The surface this binder covered lay mostly along two helices of a putative mobilization protein from Sphingobacterium: a long strip rich in leucine, isoleucine and valine, with polar and charged residues mixed in.

Target sequence: MTDPINIRGRPAKDYPKRLRVVTIKLTESELEELNLMKTQSGMNRMQLIRKKIFASGEVTMVNVKEVLGELSRQGAELGRIGNNLNQLARHANVLAKQGKLHPHVAEELKKMLEEHAAIQKQLDITWRHLLRAIKK

The binder was a 70-residue minibinder with two helices, starting as: MLREALRRAVERYREGNRKMKENFERLKRVVEKVIETADPEDREFYEEFLELIKESIERMERFEEFLSRL

In silico complex, binder last:
């Protein structure tokens, strides 16, 4: 009987800073599964393996519900931040009328309110676009 | 189509989060300097500002950490 099929993966050529090789043996069914993932994803096998092992910052279909949940939670967090900024602005106005407000604090707070509102508006648009894409 | 829409949304949330964190970090430094010279009666108010700023920065860091694992 010949040795089992031994698939020895060698790194593709000349990638910067990829100086180590790991070799694994796969069963035939494991190889079929990997090839199916490659076909469905359109990535070469090295890209796919690196993505599954070292992935960060990319969205997959498996993660869609988790990502939607976190984006919704971040929307709520931005609302809380906006409330904090509004509370700070009201407090700052009281201090300003008393002559106690440091001018640099007031200026930075005003800038932050304006930027927060602009960012929140853009993210609201982004959220609505995403919800429309989901419903299609 | 859905995957691309979600990827773009994540990118826009990361950019907005980054900009907001930068602004909060600048405000943190300003408030820290104000606290150093504030009258005692005003110091507690500015310290509450500082704690809210720090809390907001931590929330933005947690959000970025989650997104970085996607």
């Amino acid at each position: 009987m010949t040795d089992p099929i031994n698939i020895r993966g060698r790194p593709a050529k000349d990638y910067p800073k990829r100086l180590r090789v790991v070799t694994i043996k796969l069963t035939e069914s494991e190889l079929e599964e990997l090839n199916l993932m490659k076909t469905q994803s359109g990535m070469n096998r090295m890209q796919l393996i690196r993505k599954k092992i070292f992935a960060s910052g990319e969205v997959t279909m498996v993660n869609v519900k988790e990502v939607l949940g976190e984006l919704s939670r971040q929307g709520a967090e931005l609302g809380r931040i906006g409330n904090n900024l509004n509370q700070l602005a009201r407090h700052a106005n009281v201090l300003a009328k008393q002559g106690k407000l440091h001018p640099h604090v007031a200026e930075e707070l005003k800038k932050m309110l304006e930027e927060h509102a602009a960012i929140q508006k853009q993210l609201d648009i982004t959220w609505r676009h995403l919800l429309r894409a989901i419903k299609k | 189509m859905l995957r691309e829409a979600l990827r773009r949304a994540v990118e826009r949330y990361r950019e907005g989060n980054r900009k907001m964190k930068e602004n909060f970090e600048r405000l943190k430094r300003v408030v820290e300097k104000v606290i150093e010279t504030a009258d005692p009666e005003d110091r507690e108010f500015y310290e509450e500002f500082l704690e809210l700023i720090k809390e907001s920065i931590e929330r933005m860091e947690r959000f970025e950490e989650f997104l970085s694992r996607l």

Nothing was tested at the bench, so all structures and binding effects here are model predictions. Each design was made from, and compared with, the best one so far, called the parent.

Changing the binder's aspartate 42 to tryptophan, in helix 2, left the ranking about the same. Asp42 had formed a salt bridge with the target's Lys100, whereas the indole lay against that lysine and Leu95. Nonpolar contact may have offset the lost charge pair. The starting design remained the parent.

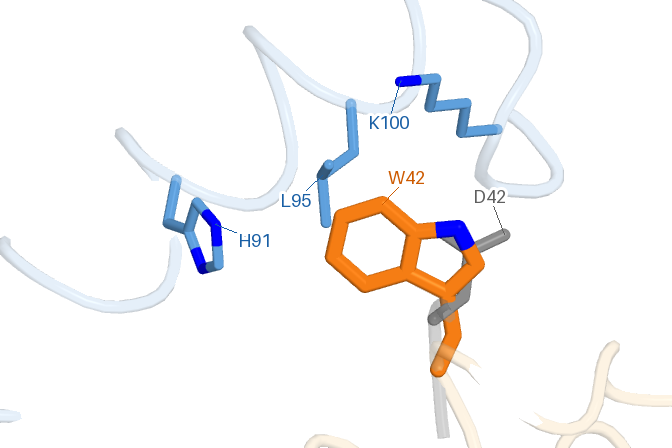
Aspartate 42 to tryptophan, with the old side chain gray, the new one orange, and target residues His91, Leu95 and Lys100 blue. Here and below, any dashes link polar atoms that lie close in one sampled model; the discussion ignores those that don't recur across predictions.

Tyrosine 13 to isoleucine in helix 1, together with phenylalanine 66 to lysine in helix 2, came out behind in the prediction. Tyr13 had reached the target's Leu71, Gln74 and Leu123, but the shorter isoleucine kept only Leu123. Phe66 had rested against target Glu66 and Glu70, while lysine met Gln74, and the binder shifted. Losing aromatic surface probably hurt, although neither replacement can be blamed alone.

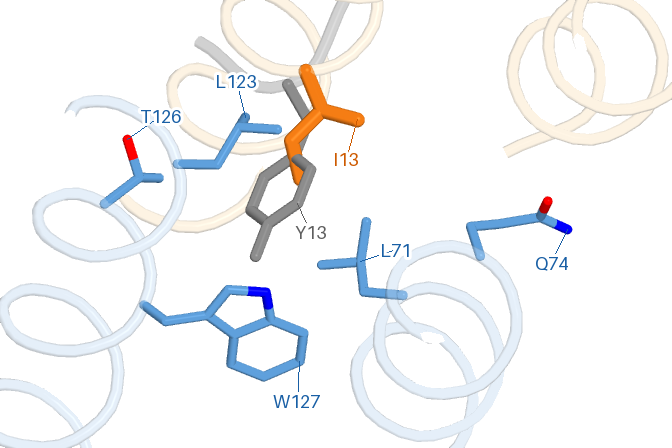
Tyrosine 13 to isoleucine, beside target Leu71, Gln74 and Leu123.

Alanine 5 to glutamate plus leucine 6 to phenylalanine, early in helix 1, ranked higher and became the parent. Position 5 only grazed the target either way. Leu6 had touched target Val64, Val67 and Leu130; phenylalanine met Leu130 and Ile134. The binder moved, bringing its Ala9, Tyr13 and Met20 against the target's Leu130, Trp127 and Gln120, respectively. The benefit may have come from this reseating as much as from either side chain.

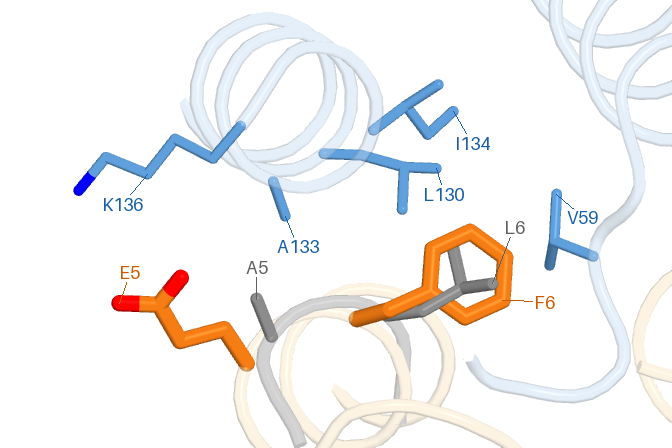
Alanine 5 to glutamate and leucine 6 to phenylalanine near target Leu130, Ala133 and Ile134, with the old binder overlaid on the new pose.

Valine 30 to arginine, farther along helix 1, was a predicted loss. Valine had nestled against the target's Glu108, Leu109 and Met112, whereas arginine merely brushed Glu108 and Met112. No salt bridge formed despite the nearby glutamate, which suggests that a compact nonpolar group suited this spot better.

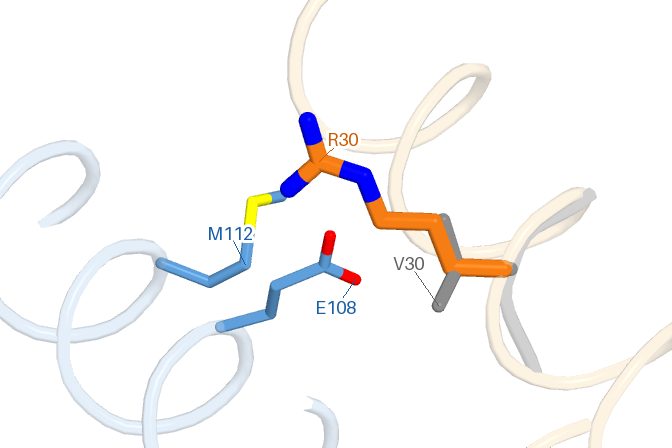
Valine 30 to arginine near target Glu108 and Met112, with the old binder overlaid on the new pose.

Phenylalanine 49 to methionine, in helix 2, outperformed the parent in silico and was carried forward. The ring had contacted target Asn84, Leu85, Gln87 and Leu88, and methionine kept just Asn84 and Leu88. However, binder Leu27 now reached target Leu85, and binder Phe45 reached target Gln87. A slimmer, flexible side chain plausibly let its neighbors settle closer.

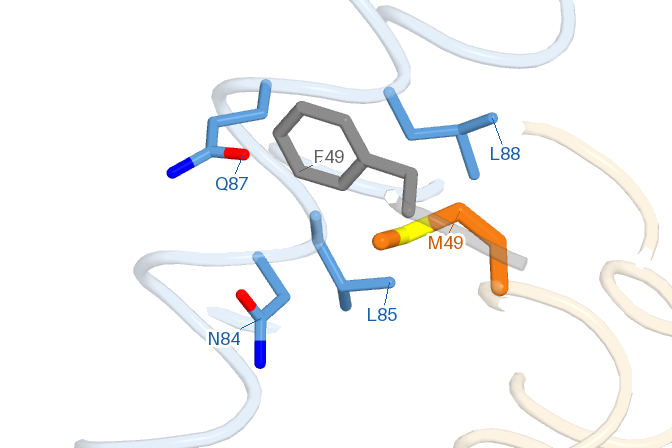
Phenylalanine 49 to methionine, with target Asn84, Leu85, Gln87 and Leu88.

With arginine 26 to leucine in helix 1, the design ranked level with the parent and was set aside. Arginine had skimmed the target's Met112 and Glu115, and leucine skimmed only Met112. Neither seemed engaged enough to matter much.

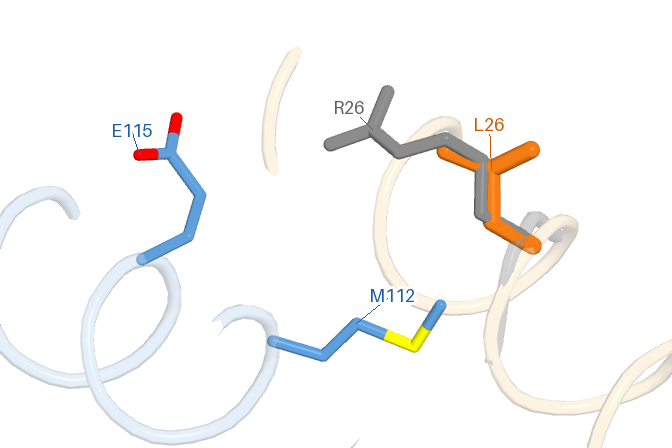
Arginine 26 to leucine, near target Met112 and Glu115.

Replacing glutamate 41 with methionine, at the start of helix 2, made no appreciable difference to the prediction. The salt bridge to target Lys100 vanished, and methionine found no stable partner. Binder Asp42 also paired with that lysine, which may have made Glu41 dispensable.

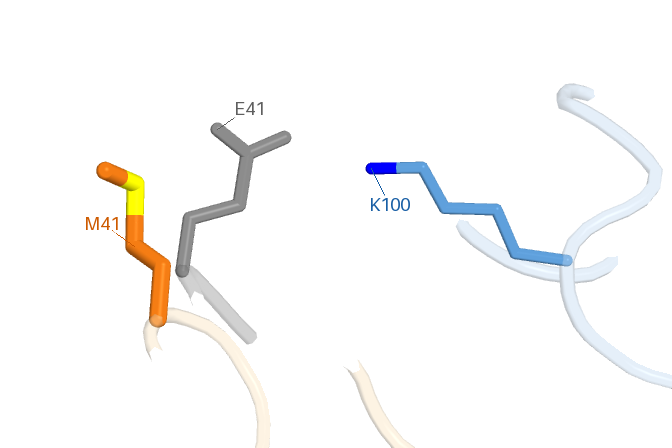
Glutamate 41 to methionine, near target Lys100.

Asparagine 17 to leucine, midway along helix 1, ranked about even with the same parent. Asparagine had been marginally in touch with target Gln74 and Leu123, and leucine with Leu123 alone. Extra hydrophobicity apparently offered little without a surface close enough to bury it.

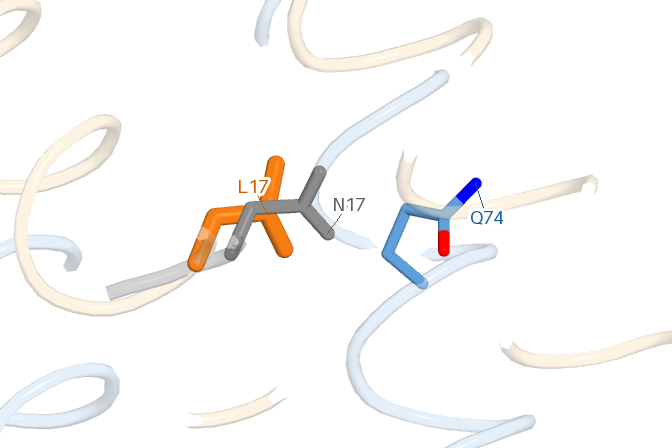
Asparagine 17 to leucine, near target Gln74.

Arginine 12 to lysine in helix 1, combined with glutamate 41 to aspartate, gave neither a predicted gain nor a loss. Lysine settled against target Thr126, which arginine had only brushed, while the shorter aspartate lost the bridge to target Lys100. The effects were either small or cancelled out, and neither replacement was kept.

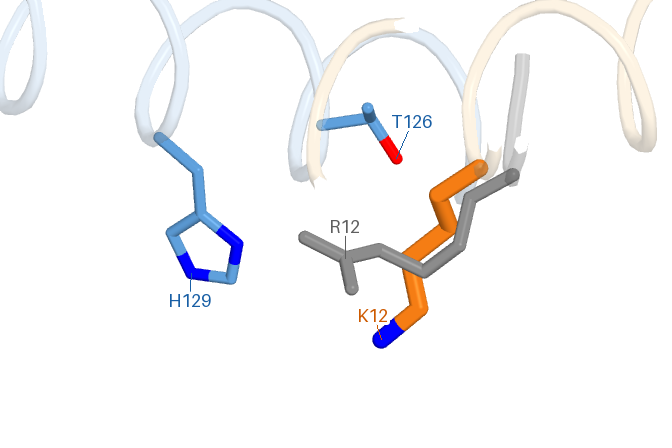
Arginine 12 to lysine, beside target Thr126 and His129.

Asparagine 23 to arginine, in helix 1, roughly tied with the parent. Asparagine had touched target Glu115 and hydrogen-bonded to the backbone of Met112. Arginine formed salt bridges with target Glu108 and Glu115 but also approached the positive Lys111. As the pose shifted, binder Met20 lost target Leu78 and Gln120. Repulsion and lost packing may have balanced the new charge pairs.

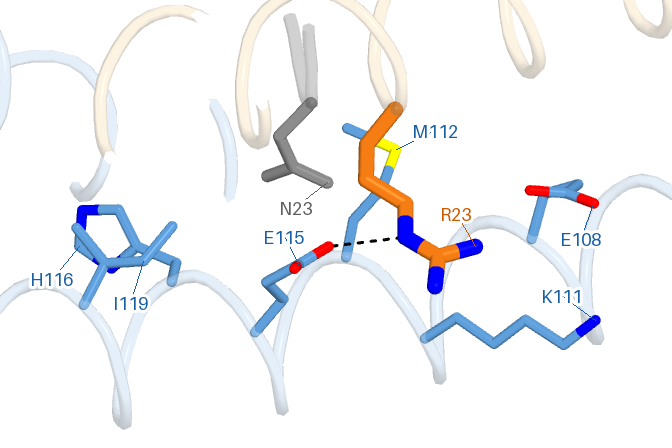
Asparagine 23 to arginine, among target Glu108, Lys111, Met112 and Glu115.

Phenylalanine 45 to leucine, in helix 2, left the prediction essentially unchanged. The ring had covered target Gln87, Leu88 and His91; in a shifted pose, leucine met His91, Val94 and Leu95. This looked like an exchange of comparable patches, and Phe45 stayed.

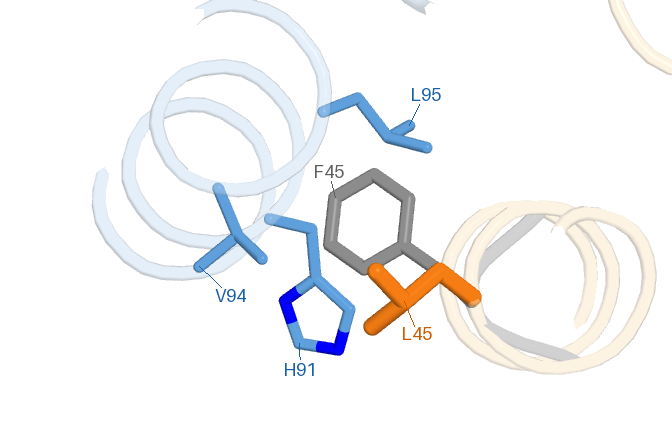
Phenylalanine 45 to leucine near target His91, Val94 and Leu95, with the old binder overlaid on the new pose.

Glutamate 41 to arginine ranked alongside the parent and did not displace it. Arginine made no lasting target contact, and the bridges from binder positions 41 and 42 to target Lys100 both disappeared. Since even charge reversal was tolerated, those pairs probably contributed little, as is common for salt bridges exposed to water.

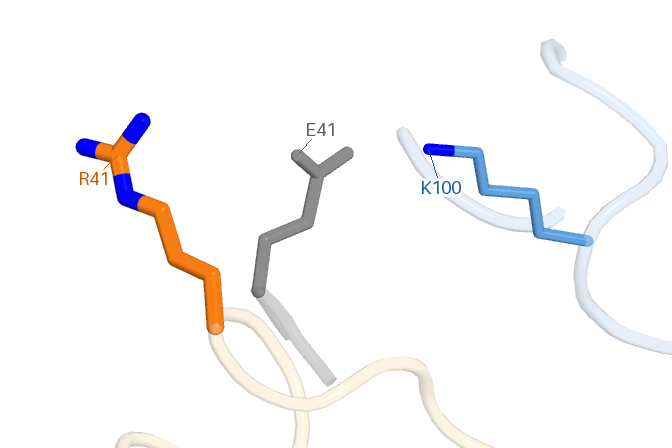
Glutamate 41 to arginine, near target Lys100.

Methionine 20 to glutamine in helix 1, with tyrosine 46 to phenylalanine in helix 2, underperformed in silico. Met20 had spanned target Leu78, His116, Ile119 and Gln120; glutamine gained a hydrogen bond to His116 but lost Leu78 and Gln120. Without its hydroxyl, binder residue 46 still touched target Leu88 and Leu95 but gave up hydrogen bonds to His91 and the Ala92 backbone. Either the reduced packing or the missing bonds could explain the drop.

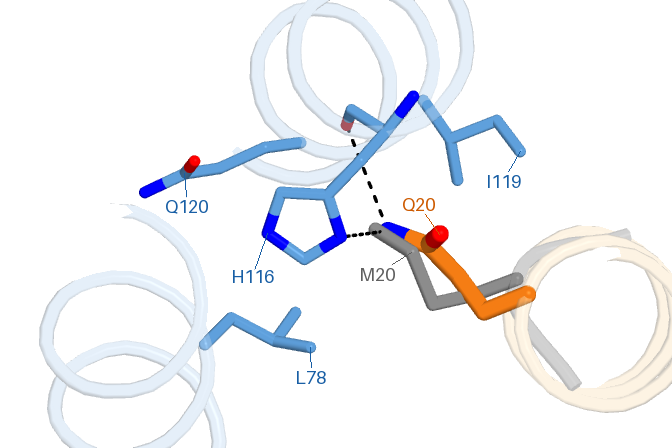
Methionine 20 to glutamine, with target Leu78, His116, Ile119 and Gln120.

The design carrying glutamate 5 to leucine and tyrosine 13 to phenylalanine ranked lower. Both positions kept their target partners: Ala133 for residue 5, and Leu71, Leu123, Thr126 and Trp127 for residue 13. The binder shifted and its Asn23 changed hydrogen-bond partners, but the contacts did not clearly explain the loss.

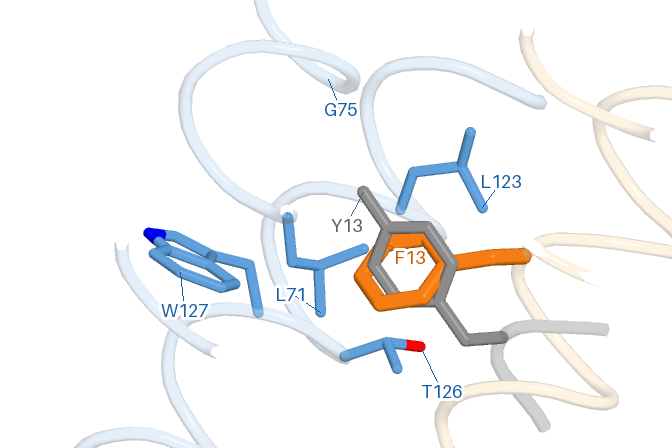
Tyrosine 13 to phenylalanine, among target Leu71, Leu123, Thr126 and Trp127.

Aspartate 39 to glutamate in the connecting loop, paired with methionine 49 to phenylalanine, produced a predicted loss. Residue 39 kept its bridge to target Lys100. The restored ring regained target Leu85, while binder Leu27 lost it. That mirrored the earlier single replacement and pointed toward Phe49 as the cause, though a cost from Glu39 could not be excluded.

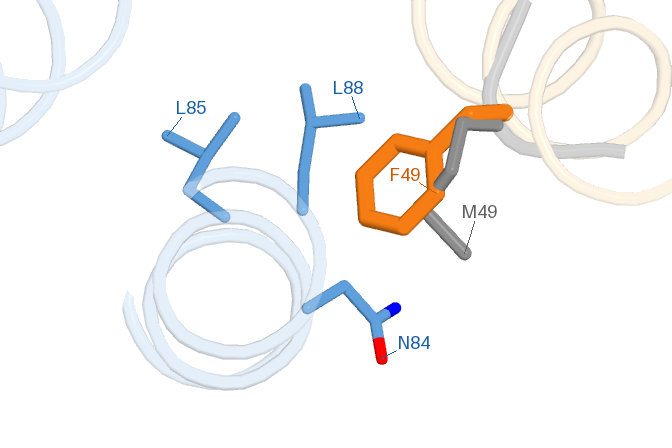
Methionine 49 to phenylalanine, beside target Asn84, Leu85 and Leu88.

Phenylalanine 6 to methionine and asparagine 23 to valine together came out ahead in the prediction, giving a new parent. Phe6 had by then been resting on target Leu130 alone, and methionine added Val64 and Val67. Valine traded the backbone hydrogen bond for packing against target Met112 while keeping Glu115. Binder Leu2 also gained target Ile134. Better nonpolar fit along helix 1 was a likely reason, but the credit belongs to the pair.

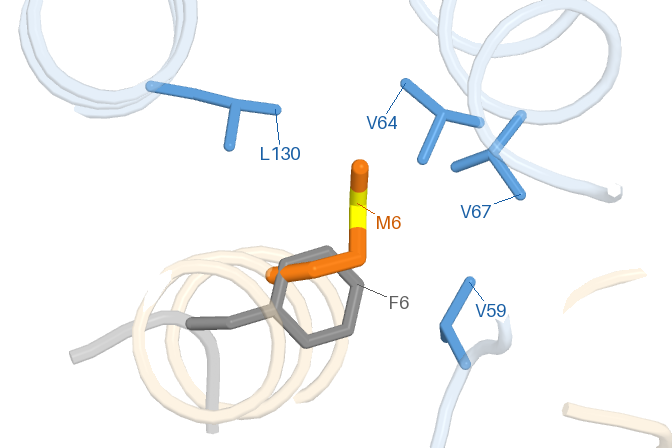
Phenylalanine 6 to methionine, with target Val59, Val64, Val67 and Leu130.

Phenylalanine 24 to histidine, in helix 1, brought a predicted gain and was kept. Phenylalanine had lain against target Ile81, Leu85 and His116. Histidine retained Ile81 and hydrogen-bonded to His116, while binder Ile53 picked up target Leu85 and binder Met20 regained target Gln120. A smaller ring with polar nitrogens seemed to suit this partly polar site.

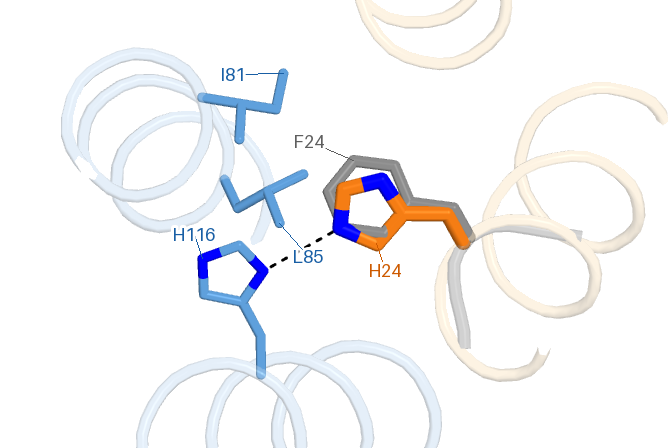
Phenylalanine 24 to histidine, beside target Ile81, Leu85 and His116.

That design was the best overall, ranking far above the start with a confidently predicted interface. It carried alanine 5 to glutamate, leucine 6 to methionine, asparagine 23 to valine, phenylalanine 24 to histidine and phenylalanine 49 to methionine.

Final sequence: MLREEMRRAVERYREGNRKMKEVHERLKRVVEKVIETADPEDREFYEEMLELIKESIERMERFEEFLSRL

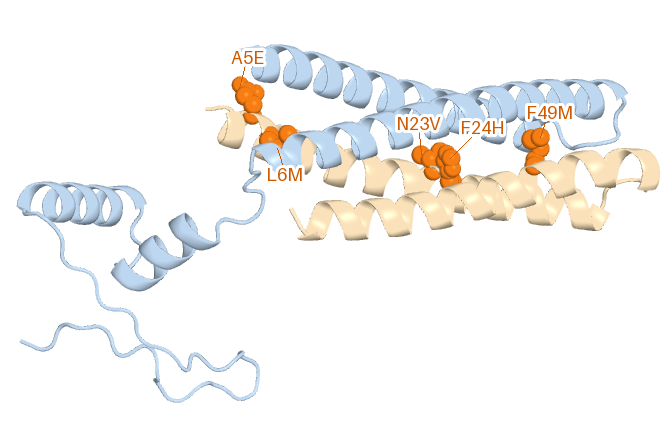
The final complex, with the target pale blue, the binder pale orange, and side chains that differ from the start as orange spheres.

Against this target, the predictions favored a continuous, mostly nonpolar binder face in which fit mattered more than bulk. That meant flexible methionines at 6, 20 and 49, compact valines at 23 and 30 beside target Met112, and rings able to hydrogen-bond: Tyr13 to the target's Leu123 backbone, His24 to its His116, and Tyr46 to its His91. Single replacements supported His24, Val30 and Met49, while the other preferences rested on paired changes.

The predictions gave little reward for adjusting charges around target Lys100 or placing leucine at the loosely engaged binder positions 17 and 26. They argued against arginine at 30 and phenylalanine at 49 and, less certainly, against making position 20 polar, stripping the hydroxyl from Tyr13 or Tyr46, or removing the rings at 13 and 66.